The site on this MerR family transcriptional regulator poses a mixed chemical problem: valine, phenylalanine and methionine side chains share a surface with polar loops and several arginines. A binder, here a 67-residue minibinder, has to meet both oily and charged groups. All structures and binding outcomes described here are computer predictions rather than measurements.

Target sequence: MTNVSQHEPVFQISVVSRMVGIHQQTIRSYERVGLLRPARSRGNTRLFSYVDVEQLRQVVRLVNDLGINLAGVEVILRLSREIAALQGELAETRRELDAARAPRDGRQGGGGNE

Starting binder sequence: DPYKILAASGKYYLYSFRDKDGKLWYAVTRPDGDDDDDDDDDDNANNYIYDADEVDLDEILYKYFNQ

Predicted complex (target, then binder):
């Protein structure tokens, strides 16, 4: 069995349409307004990664289940990216803080490269 | 598992996927593609998509990977 990265563009638009259950023209409209950014093959064919498909599922759920218009969906996705970025910065800051507060058990010569 | 890559060559990927209802399909993608499906009036090229209940996977493998 071959596994590929969730970021590898694999799926053509017709496959994505079946996976999610929406028409291809709807997917194109979401791309046009910036909610999706699939890769293009050398021949200019749209290829979606699994991450792209999962973002599309989220867009569809927000529109169909929650009744949010596309402008609202765009704001939600943007805020979600900002939250993820802030969470990443927080995690890095916590690691740096933990390293600064750790006892000096990892250093043996008082700072020389030994 | 939402999809599995079943075979790959320099010209094609063959994979399985499940649609929104859980039905299994096979698909072939040309990752170096010269397919111009953008802005087609149908856009629905069911080209390279196969119903797993109606197709023999060995025939797909022969068509795209043994030649």
């Amino acid at each position: 069995m071959t596994n590929v990265s969730q970021h590898e563009p694999v799926f053509q638009i017709s496959v994505v349409s079946r996976m999610v259950g929406i028409h291809q023209q709807t997917i194109r409209s979401y791309e046009r307004v910036g909610l999706l950014r699939p890769a293009r093959s050398r021949g200019n064919t749209r290829l979606f990664s699994y991450v792209d498909v999962e973002q599309l599922r989220q867009v569809v759920r927000l529109v169909n289940d929650l009744g949010i218009n596309l402008a609202g969906v765009e704001v939600i996705l943007r805020l979600s990216r900002e939250i993820a970025a802030l969470q990443g910065e927080l995690a890095e800051t916590r690691r740096e803080l933990d390293a600064a507060r750790a006892p000096r058990d990892g250093r043996q010569g008082g700072g020389g490269n030994e | 598992d939402p999809y599995k890559i079943l075979a790959a060559s320099g010209k094609y990927y063959l994979y399985s996927f499940r649609d929104k209802d859980g039905k299994l399909w096979y698909a072939v993608t040309r990752p170096d593609g010269d397919d111009d499906d953008d802005d087609d009036d149908d856009d629905n090229a069911n080209n390279y998509i196969y119903d797993a209940d109606e197709v023999d996977l060995d025939e797909i493998l022969y068509k795209y990977f043994n030649q």

At the start, the binder's strands lay Tyr3, Ile5, Tyr15, Phe17 and Ile49 against target residues that include Val4, Val10, Phe11, Val15, Arg18 and Met19. An aspartate-rich binder loop runs past target Gly43, Thr45 and Arg46. Each variant is made from the best design so far, and its mutations carry forward only if it scores above that design.

Thr29 to Trp with Asp32 to Gln reduces predicted binding. Binder Thr29, on the third strand, hydrogen-bonds to the backbone of target Val10, whereas the tryptophan rests against target Gln12 and Leu47. Binder position 32 loses a faint contact with target Arg42. The binder shifts and its Tyr15 leaves target Val10, possibly to make room for the bulky indole.

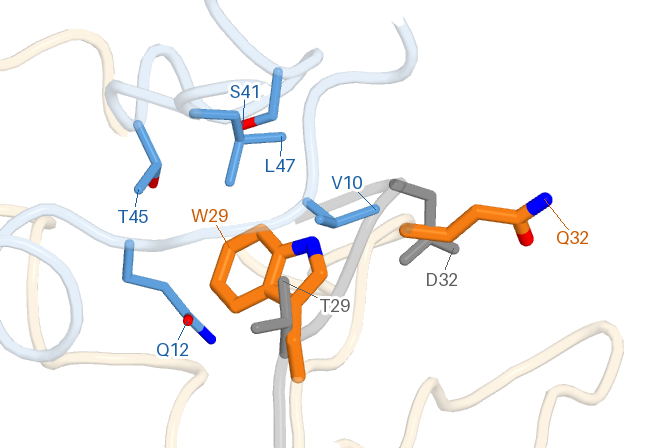
Thr29 to Trp and Asp32 to Gln near target Val10, Gln12, Ser41, Thr45 and Leu47, with old side chains gray, new ones orange and target residues blue. Each close-up shows one of several predicted models, with close polar atoms joined by dashes; the text follows the consensus of the predictions, so the two can differ.

Lys20 to Tyr with Asp39 to Glu scores far above the starting design, and both mutations carry forward. The tyrosine retains the backbone hydrogen bond to target Arg18, loses the one to Met19, and lies against Val20 as well as Gly21. Binder Glu39 only grazes target Gln25 and Arg28. Elsewhere, binder Tyr13 gains target Val4, and binder Arg30 and Tyr48 reach target Gln12. An aromatic ring plausibly suits the valine and glycine better than a charged lysine, although neither mutation is tested alone.

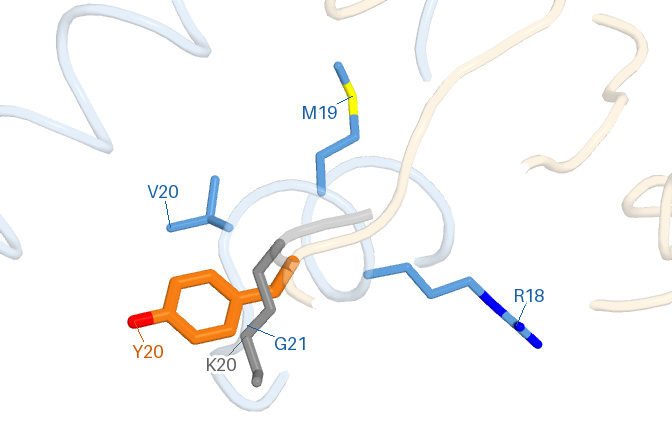
Lys20 to Tyr beside target Arg18, Met19, Val20 and Gly21.

With Asp1 to Pro and Asp42 to Glu, predicted binding is essentially unchanged. The proline brushes target Tyr50, where the aspartate had no stable partner, and neither acid at binder position 42 settles on the target. Both positions appear peripheral.

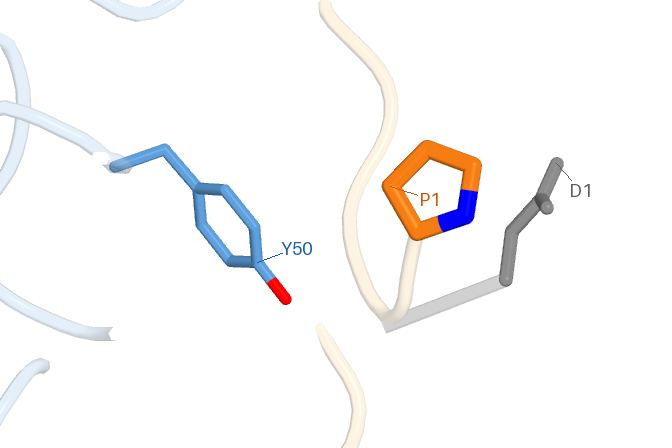
Asp1 to Pro beside target Tyr50.

Tyr15 to Ile with Asp19 to Ile makes the design far less likely to bind, by the model. On the binder's second strand, Tyr15 covers target Val10, Phe11 and Val15, while binder Asp19 lies against target Arg18. The variant cannot be placed reliably, so its contacts are unknown. Losing a broad ring over the hydrophobic patch, an acid beside the arginine, or both could be responsible.

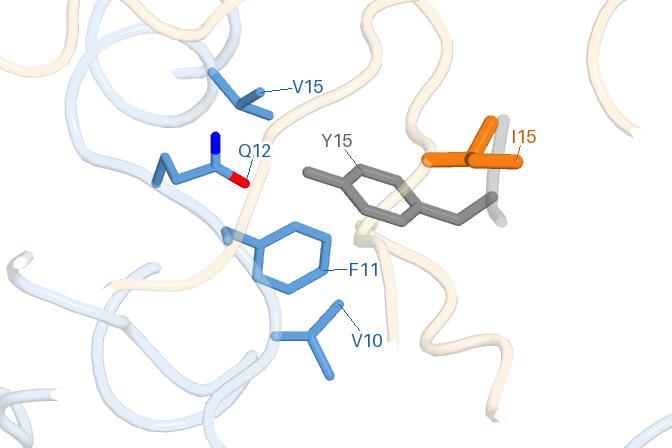
Tyr15 to Ile, with the variant superposed on the earlier pose, beside target Val10, Phe11, Gln12 and Val15.

Tyr15 to Met with Asp19 to Tyr scores far below the best design so far. Again the model finds no dependable arrangement of the two proteins. Methionine is hydrophobic and flexible but lacks a flat ring, and tyrosine offers target Arg18 no negative charge. At least one of the original residues seems important, though these paired changes cannot show which.

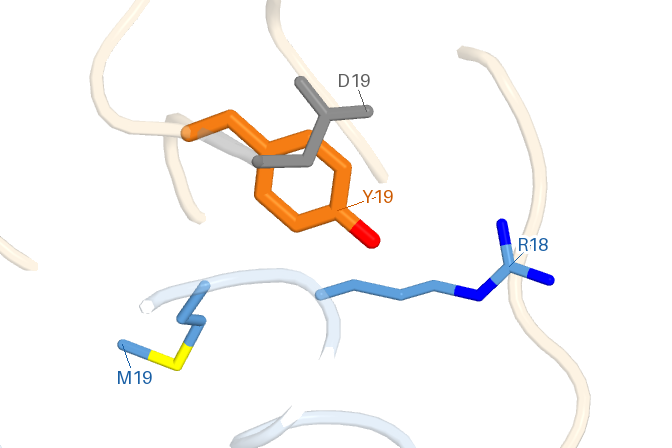
Asp19 to Tyr with target Arg18 and Met19.

The combination of Asp34 to Val and Glu39 to Asp is predicted to be harmful. The backbone of binder Asp34 hydrogen-bonds to target Thr45, while the valine merely skims target Gly43. The shorter acid at binder position 39 trades light contacts with target Gln25 and Arg28 for one with Arg46. Binder Gly33 gains a backbone hydrogen bond to target Gly43, but binder Tyr13 leaves target Val4, Glu8 and Val10, suggesting that loop changes can disturb strand packing.

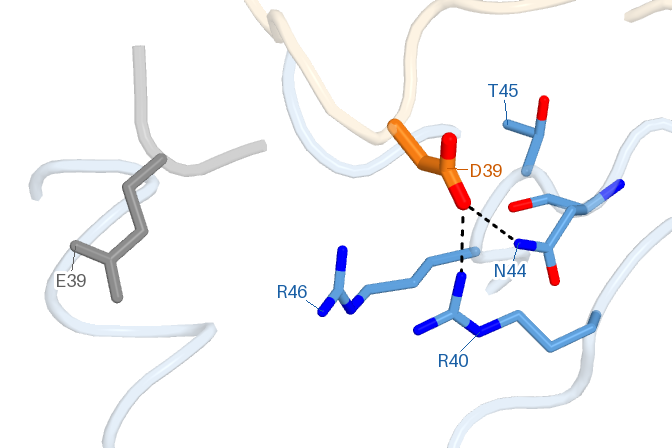
Glu39 to Asp, with the old binder superposed on the new pose, near target Arg40, Asn44, Thr45 and Arg46.

Asp35 to His with Asp36 to Trp scores about level with the best design so far. These loop aspartates make only glancing contacts, including with target Arg28, Arg40 and Arg46. Afterwards the histidine grazes target Gly43 and the tryptophan finds no lasting partner. Binder Arg30 and Tyr48 release target Gln12, and binder Pro31 releases target Ser41, so those interactions appear dispensable.

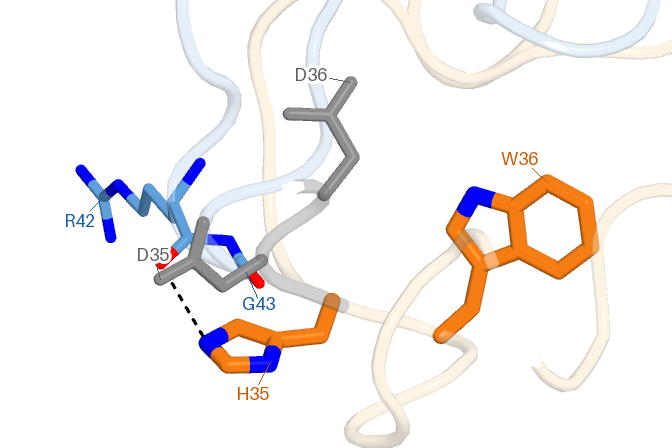
Asp35 to His and Asp36 to Trp, with the old binder superposed on the new pose, near target Arg42 and Gly43.

Phe17 to Val with Asp35 to Thr reduces predicted binding. Binder Phe17, on the second strand, spans Val15, Arg18 and Met19 of a target helix, and the smaller valine no longer reaches the arginine. The threonine holds no contact. The binder shifts and loses hydrogen bonds to target Gln12, Ser14 and Ser41. Since binder position 35 tolerates histidine, the missing ring is the likelier cause.

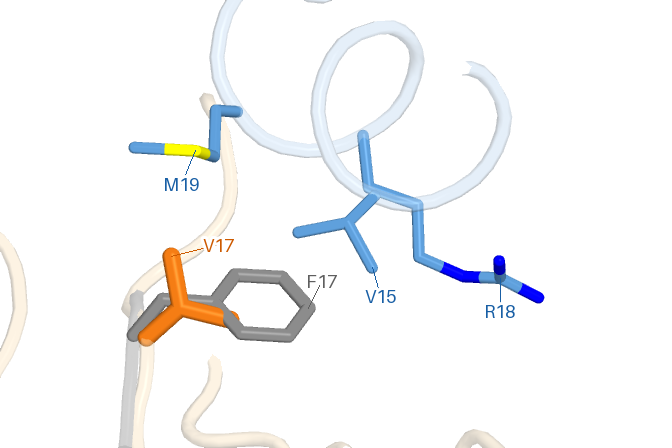
Phe17 to Val beside target Val15, Arg18 and Met19.

Gly33 to Pro and Asp42 to Glu are together predicted to be harmless, though no improvement. Proline gives up the glycine's backbone hydrogen bond to target Thr45 and only brushes target Arg42 and Gly43, while binder position 42 stays unengaged. New interactions may compensate, including a salt bridge from binder Asp40 to target Arg28 and a hydrogen bond from binder Asn46 to target Arg18.

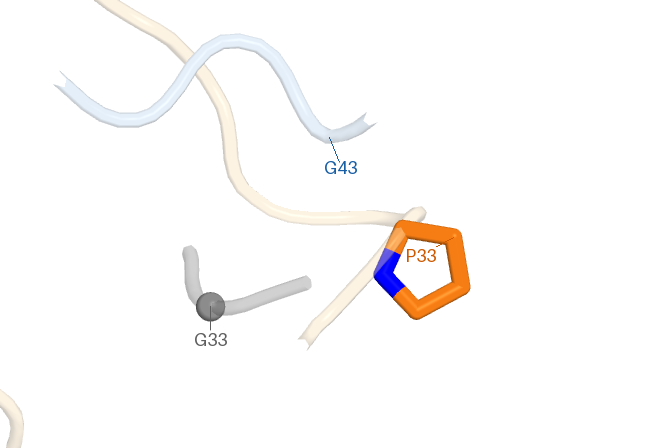
Gly33 to Pro, with the old binder superposed on the new pose, beside target Gly43.

With Pro2 to Met and Thr29 to Asn, the design is less likely to bind, by the model. Methionine loses the proline's packing against target Tyr50. Binder Thr29 hydrogen-bonds to the backbone of target Val10 and rests on Val10 and Leu47, whereas asparagine just grazes target Gln12. Binder Tyr13 also parts from target Val4 and Glu8. Threonine's compact pairing of hydroxyl and methyl may fit in a way that neither asparagine nor tryptophan does, although each comes with a second mutation.

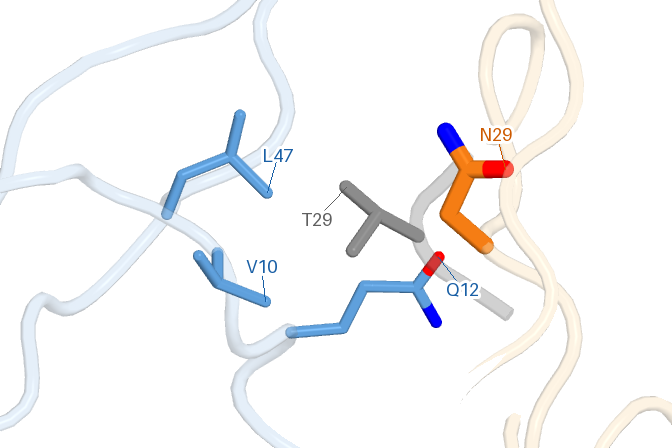
Thr29 to Asn near target Val10, Gln12 and Leu47.

Pro31 to Lys with Asp41 to Pro improves predicted binding, and this variant becomes the best design so far. The lysine gives up a backbone hydrogen bond to target Ser41, touching that residue and Leu47 only lightly. Binder Pro41 sits against target Arg28, where the aspartate merely skimmed target Gln24. Binder Asp37 gains a hydrogen bond to the backbone of target Arg46, binder Asn46 switches from target Ser14 to Arg18, and contacts with target Gln12 are lost. Because proline restricts the backbone, removing one and adding another may reshape the acidic loop to suit the arginines.

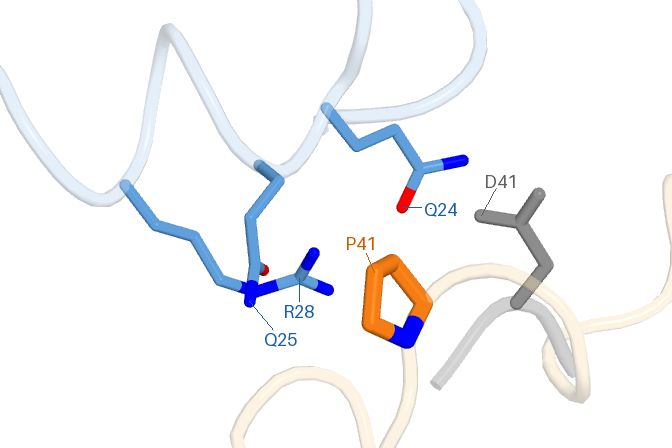
Asp41 to Pro, with the old binder superposed on the new pose, beside target Gln24, Gln25 and Arg28.

Pro2 to Asp with Gly33 to Pro scores below the best design so far. The aspartate exchanges packing on target Tyr50 for a salt bridge with Arg57, and the new proline exchanges a hydrogen bond to target Thr45 for packing on Ser41. The recently gained hydrogen bonds of binder Asp37 and Asn46 disappear. Binder Pro33 was tolerated in the earlier loop, so the cost may lie at position 2 or in the altered loop context.

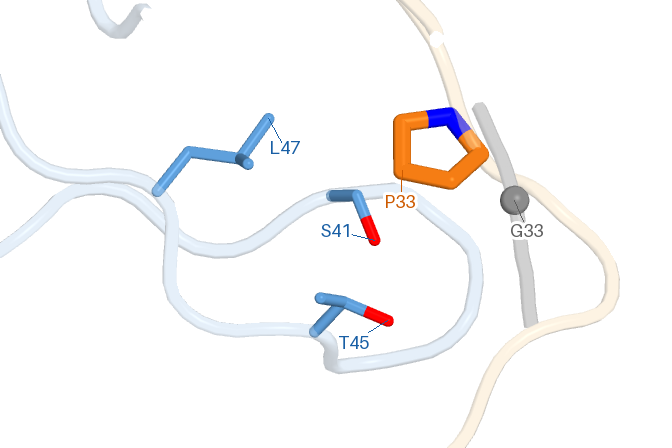
Gly33 to Pro near target Ser41, Thr45 and Leu47.

Ile5 to Leu with Ile60 to Leu greatly reduces predicted binding. Binder Ile5, on the first strand, contacts target Thr2, Val4 and Val10, of which leucine keeps only Val4. Position 60, in the binder's helix, has no stable target contact either way. Isoleucine's beta-branched shape favors strands and may fit this spot better, though an effect of position 60 on the fold cannot be excluded.

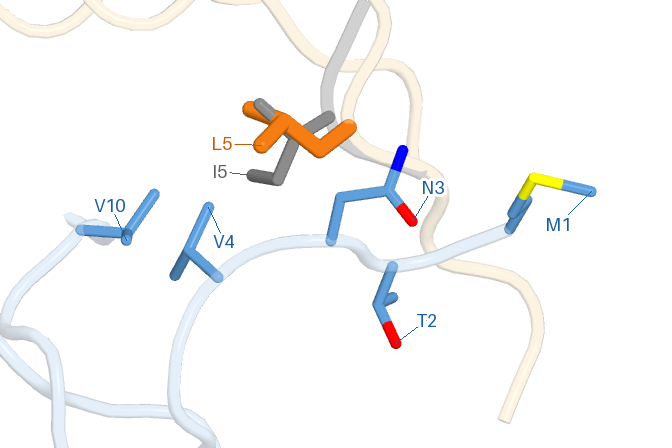
Ile5 to Leu with target Met1, Thr2, Asn3, Val4 and Val10.

Asp42 to Glu with Asn47 to Leu is predicted to be very harmful. Binder position 42 remains unengaged, while the leucine presses against target Gln12 and Val15 where asparagine only brushed Gln12. Meanwhile, binder Ile5 loses target Thr2, and binder Thr29 loses its hydrogen bond and packing with target Val10. Glu42 was tolerated in earlier binders, so the leucine is the likelier cause, perhaps making its contacts at the expense of more useful ones.

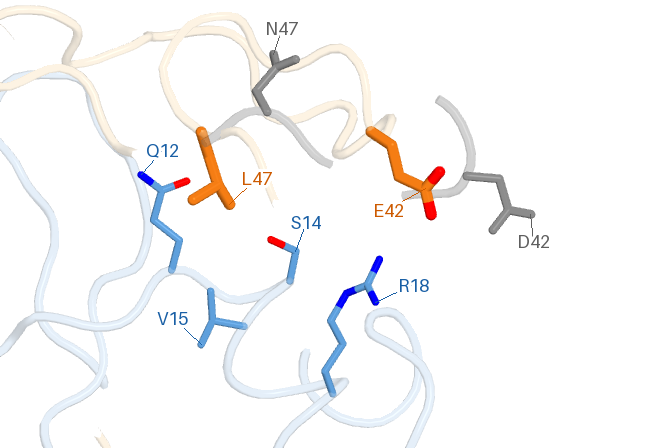
Asn47 to Leu and Asp42 to Glu with target Gln12, Ser14, Val15 and Arg18.

Asp32 to Pro and Glu39 to Lys leave the design less likely to bind, by the model. The proline settles on target Pro9 and Leu47, replacing faint contacts with Ser41, Arg42 and Gly43. Binder position 39 has no steady partner before or after. The binder moves, and its Asp37 and Asn46 lose their hydrogen bonds to target Arg46 and Arg18. A stiffer, less negative loop may match these arginines less well.

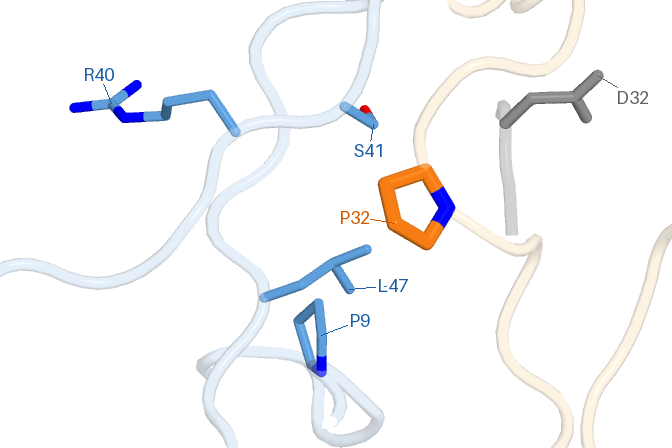
Asp32 to Pro, with the old binder superposed on the new pose, near target Pro9, Arg40, Ser41 and Leu47.

With Phe17 to Ile and Glu39 to Tyr, predicted binding is reduced. Isoleucine keeps target Val15 and Met19 and adds Phe11, but loses Arg18, which also loses its hydrogen bond with binder Asn46. The tyrosine, like the glutamate, does not engage the target. Both valine and isoleucine at binder position 17 miss the arginine, suggesting that the ring's reach matters beyond its hydrophobicity.

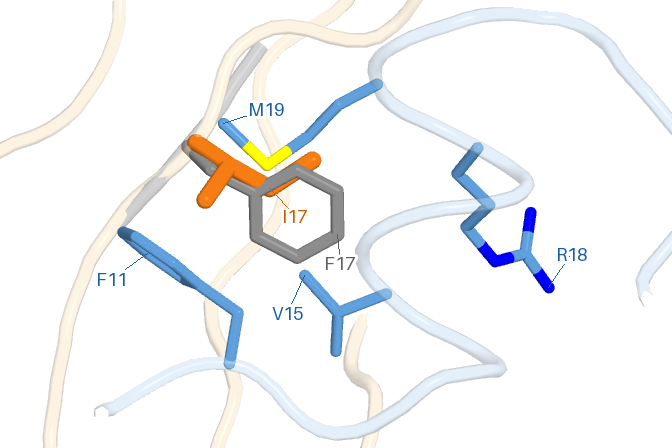
Phe17 to Ile beside target Phe11, Val15, Arg18 and Met19.

Leu6 to Gln with Tyr13 to Lys scores far below the best design so far. Binder Tyr13, on the second strand, lies against target Val4, Glu8 and Val10 and hydrogen-bonds to Glu8. Lysine replaces all this with a salt bridge to that glutamate, while the glutamine loses only a slight contact with target Thr2. Binder Ile5 and Thr29 release target Thr2 and Val10, respectively, as new contacts gather on target Gln12. A charge pair seems a poor substitute for the ring's packing.

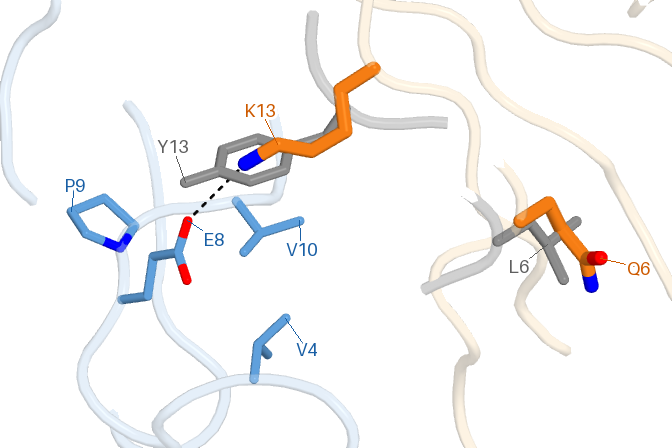
Tyr13 to Lys and Leu6 to Gln with target Val4, Glu8, Pro9 and Val10.

Asp35 to Gly with Pro41 to Ala leaves predicted binding about the same. Glycine turns a light contact with target Thr45 into a backbone hydrogen bond. Alanine loses the proline's packing on target Arg28, but binder Glu39 takes up that contact and forms a salt bridge with target Arg32. The loop seems to have more than one comparable arrangement.

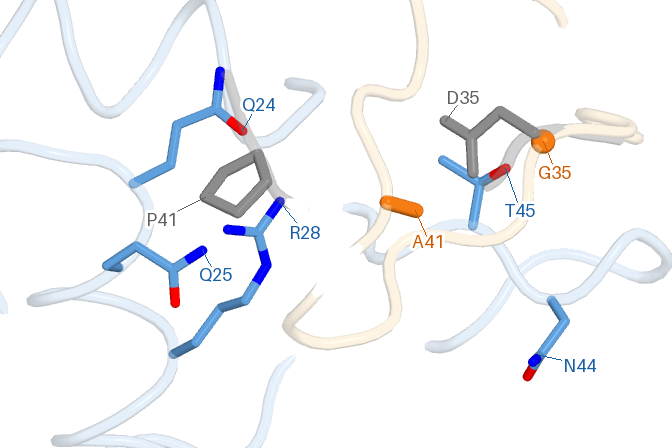
Asp35 to Gly and Pro41 to Ala with target Gln24, Gln25, Arg28, Asn44 and Thr45.

The best design overall carries Lys20 to Tyr, Pro31 to Lys, Asp39 to Glu and Asp41 to Pro. It scores far above the starting design, and its interface is predicted with confidence.

Final binder sequence: DPYKILAASGKYYLYSFRDYDGKLWYAVTRKDGDDDDDEDPDDNANNYIYDADEVDLDEILYKYFNQ

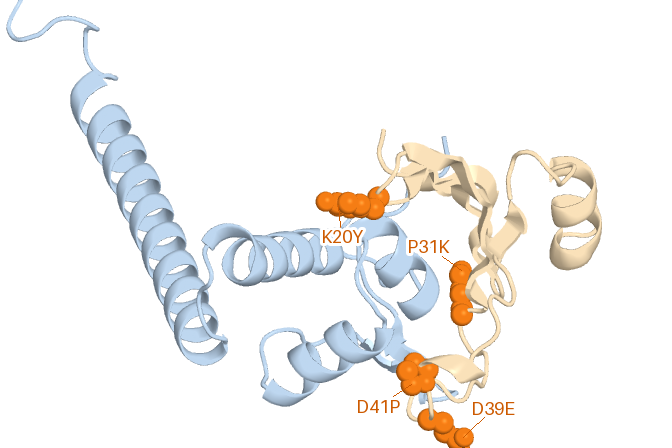
The whole final complex, with the target pale blue, the binder pale orange and side chains that differ from the start as orange spheres.

The predictions favor a binder whose strands cover the target's hydrophobic patch with closely fitting side chains, although paired mutations make each position's role an inference. Binder Ile5 and Tyr13 supply a beta-branched chain and a hydrogen-bonding ring over target Val4 and Val10. Aromatic binder Tyr15 and Phe17 span target Phe11, Val15, Arg18 and Met19, and binder Tyr20 extends this cover to target Val20 and Gly21. The favored binder also keeps the small hydroxyl-bearing Thr29 at the backbone of target Val10, and its Pro2 against target Tyr50.

For the charged region, the predictions favor an acidic loop that presents binder Asp37 and Asp38 to target Arg40 and Arg46, with room for variation at binder positions 35, 36 and 42. They disfavor replacing the strand aromatics with aliphatic or charged residues, assuming that leucine can stand in for isoleucine, and adding hydrophobic bulk at binder position 29 or 47 that may displace the existing contacts with target Val10.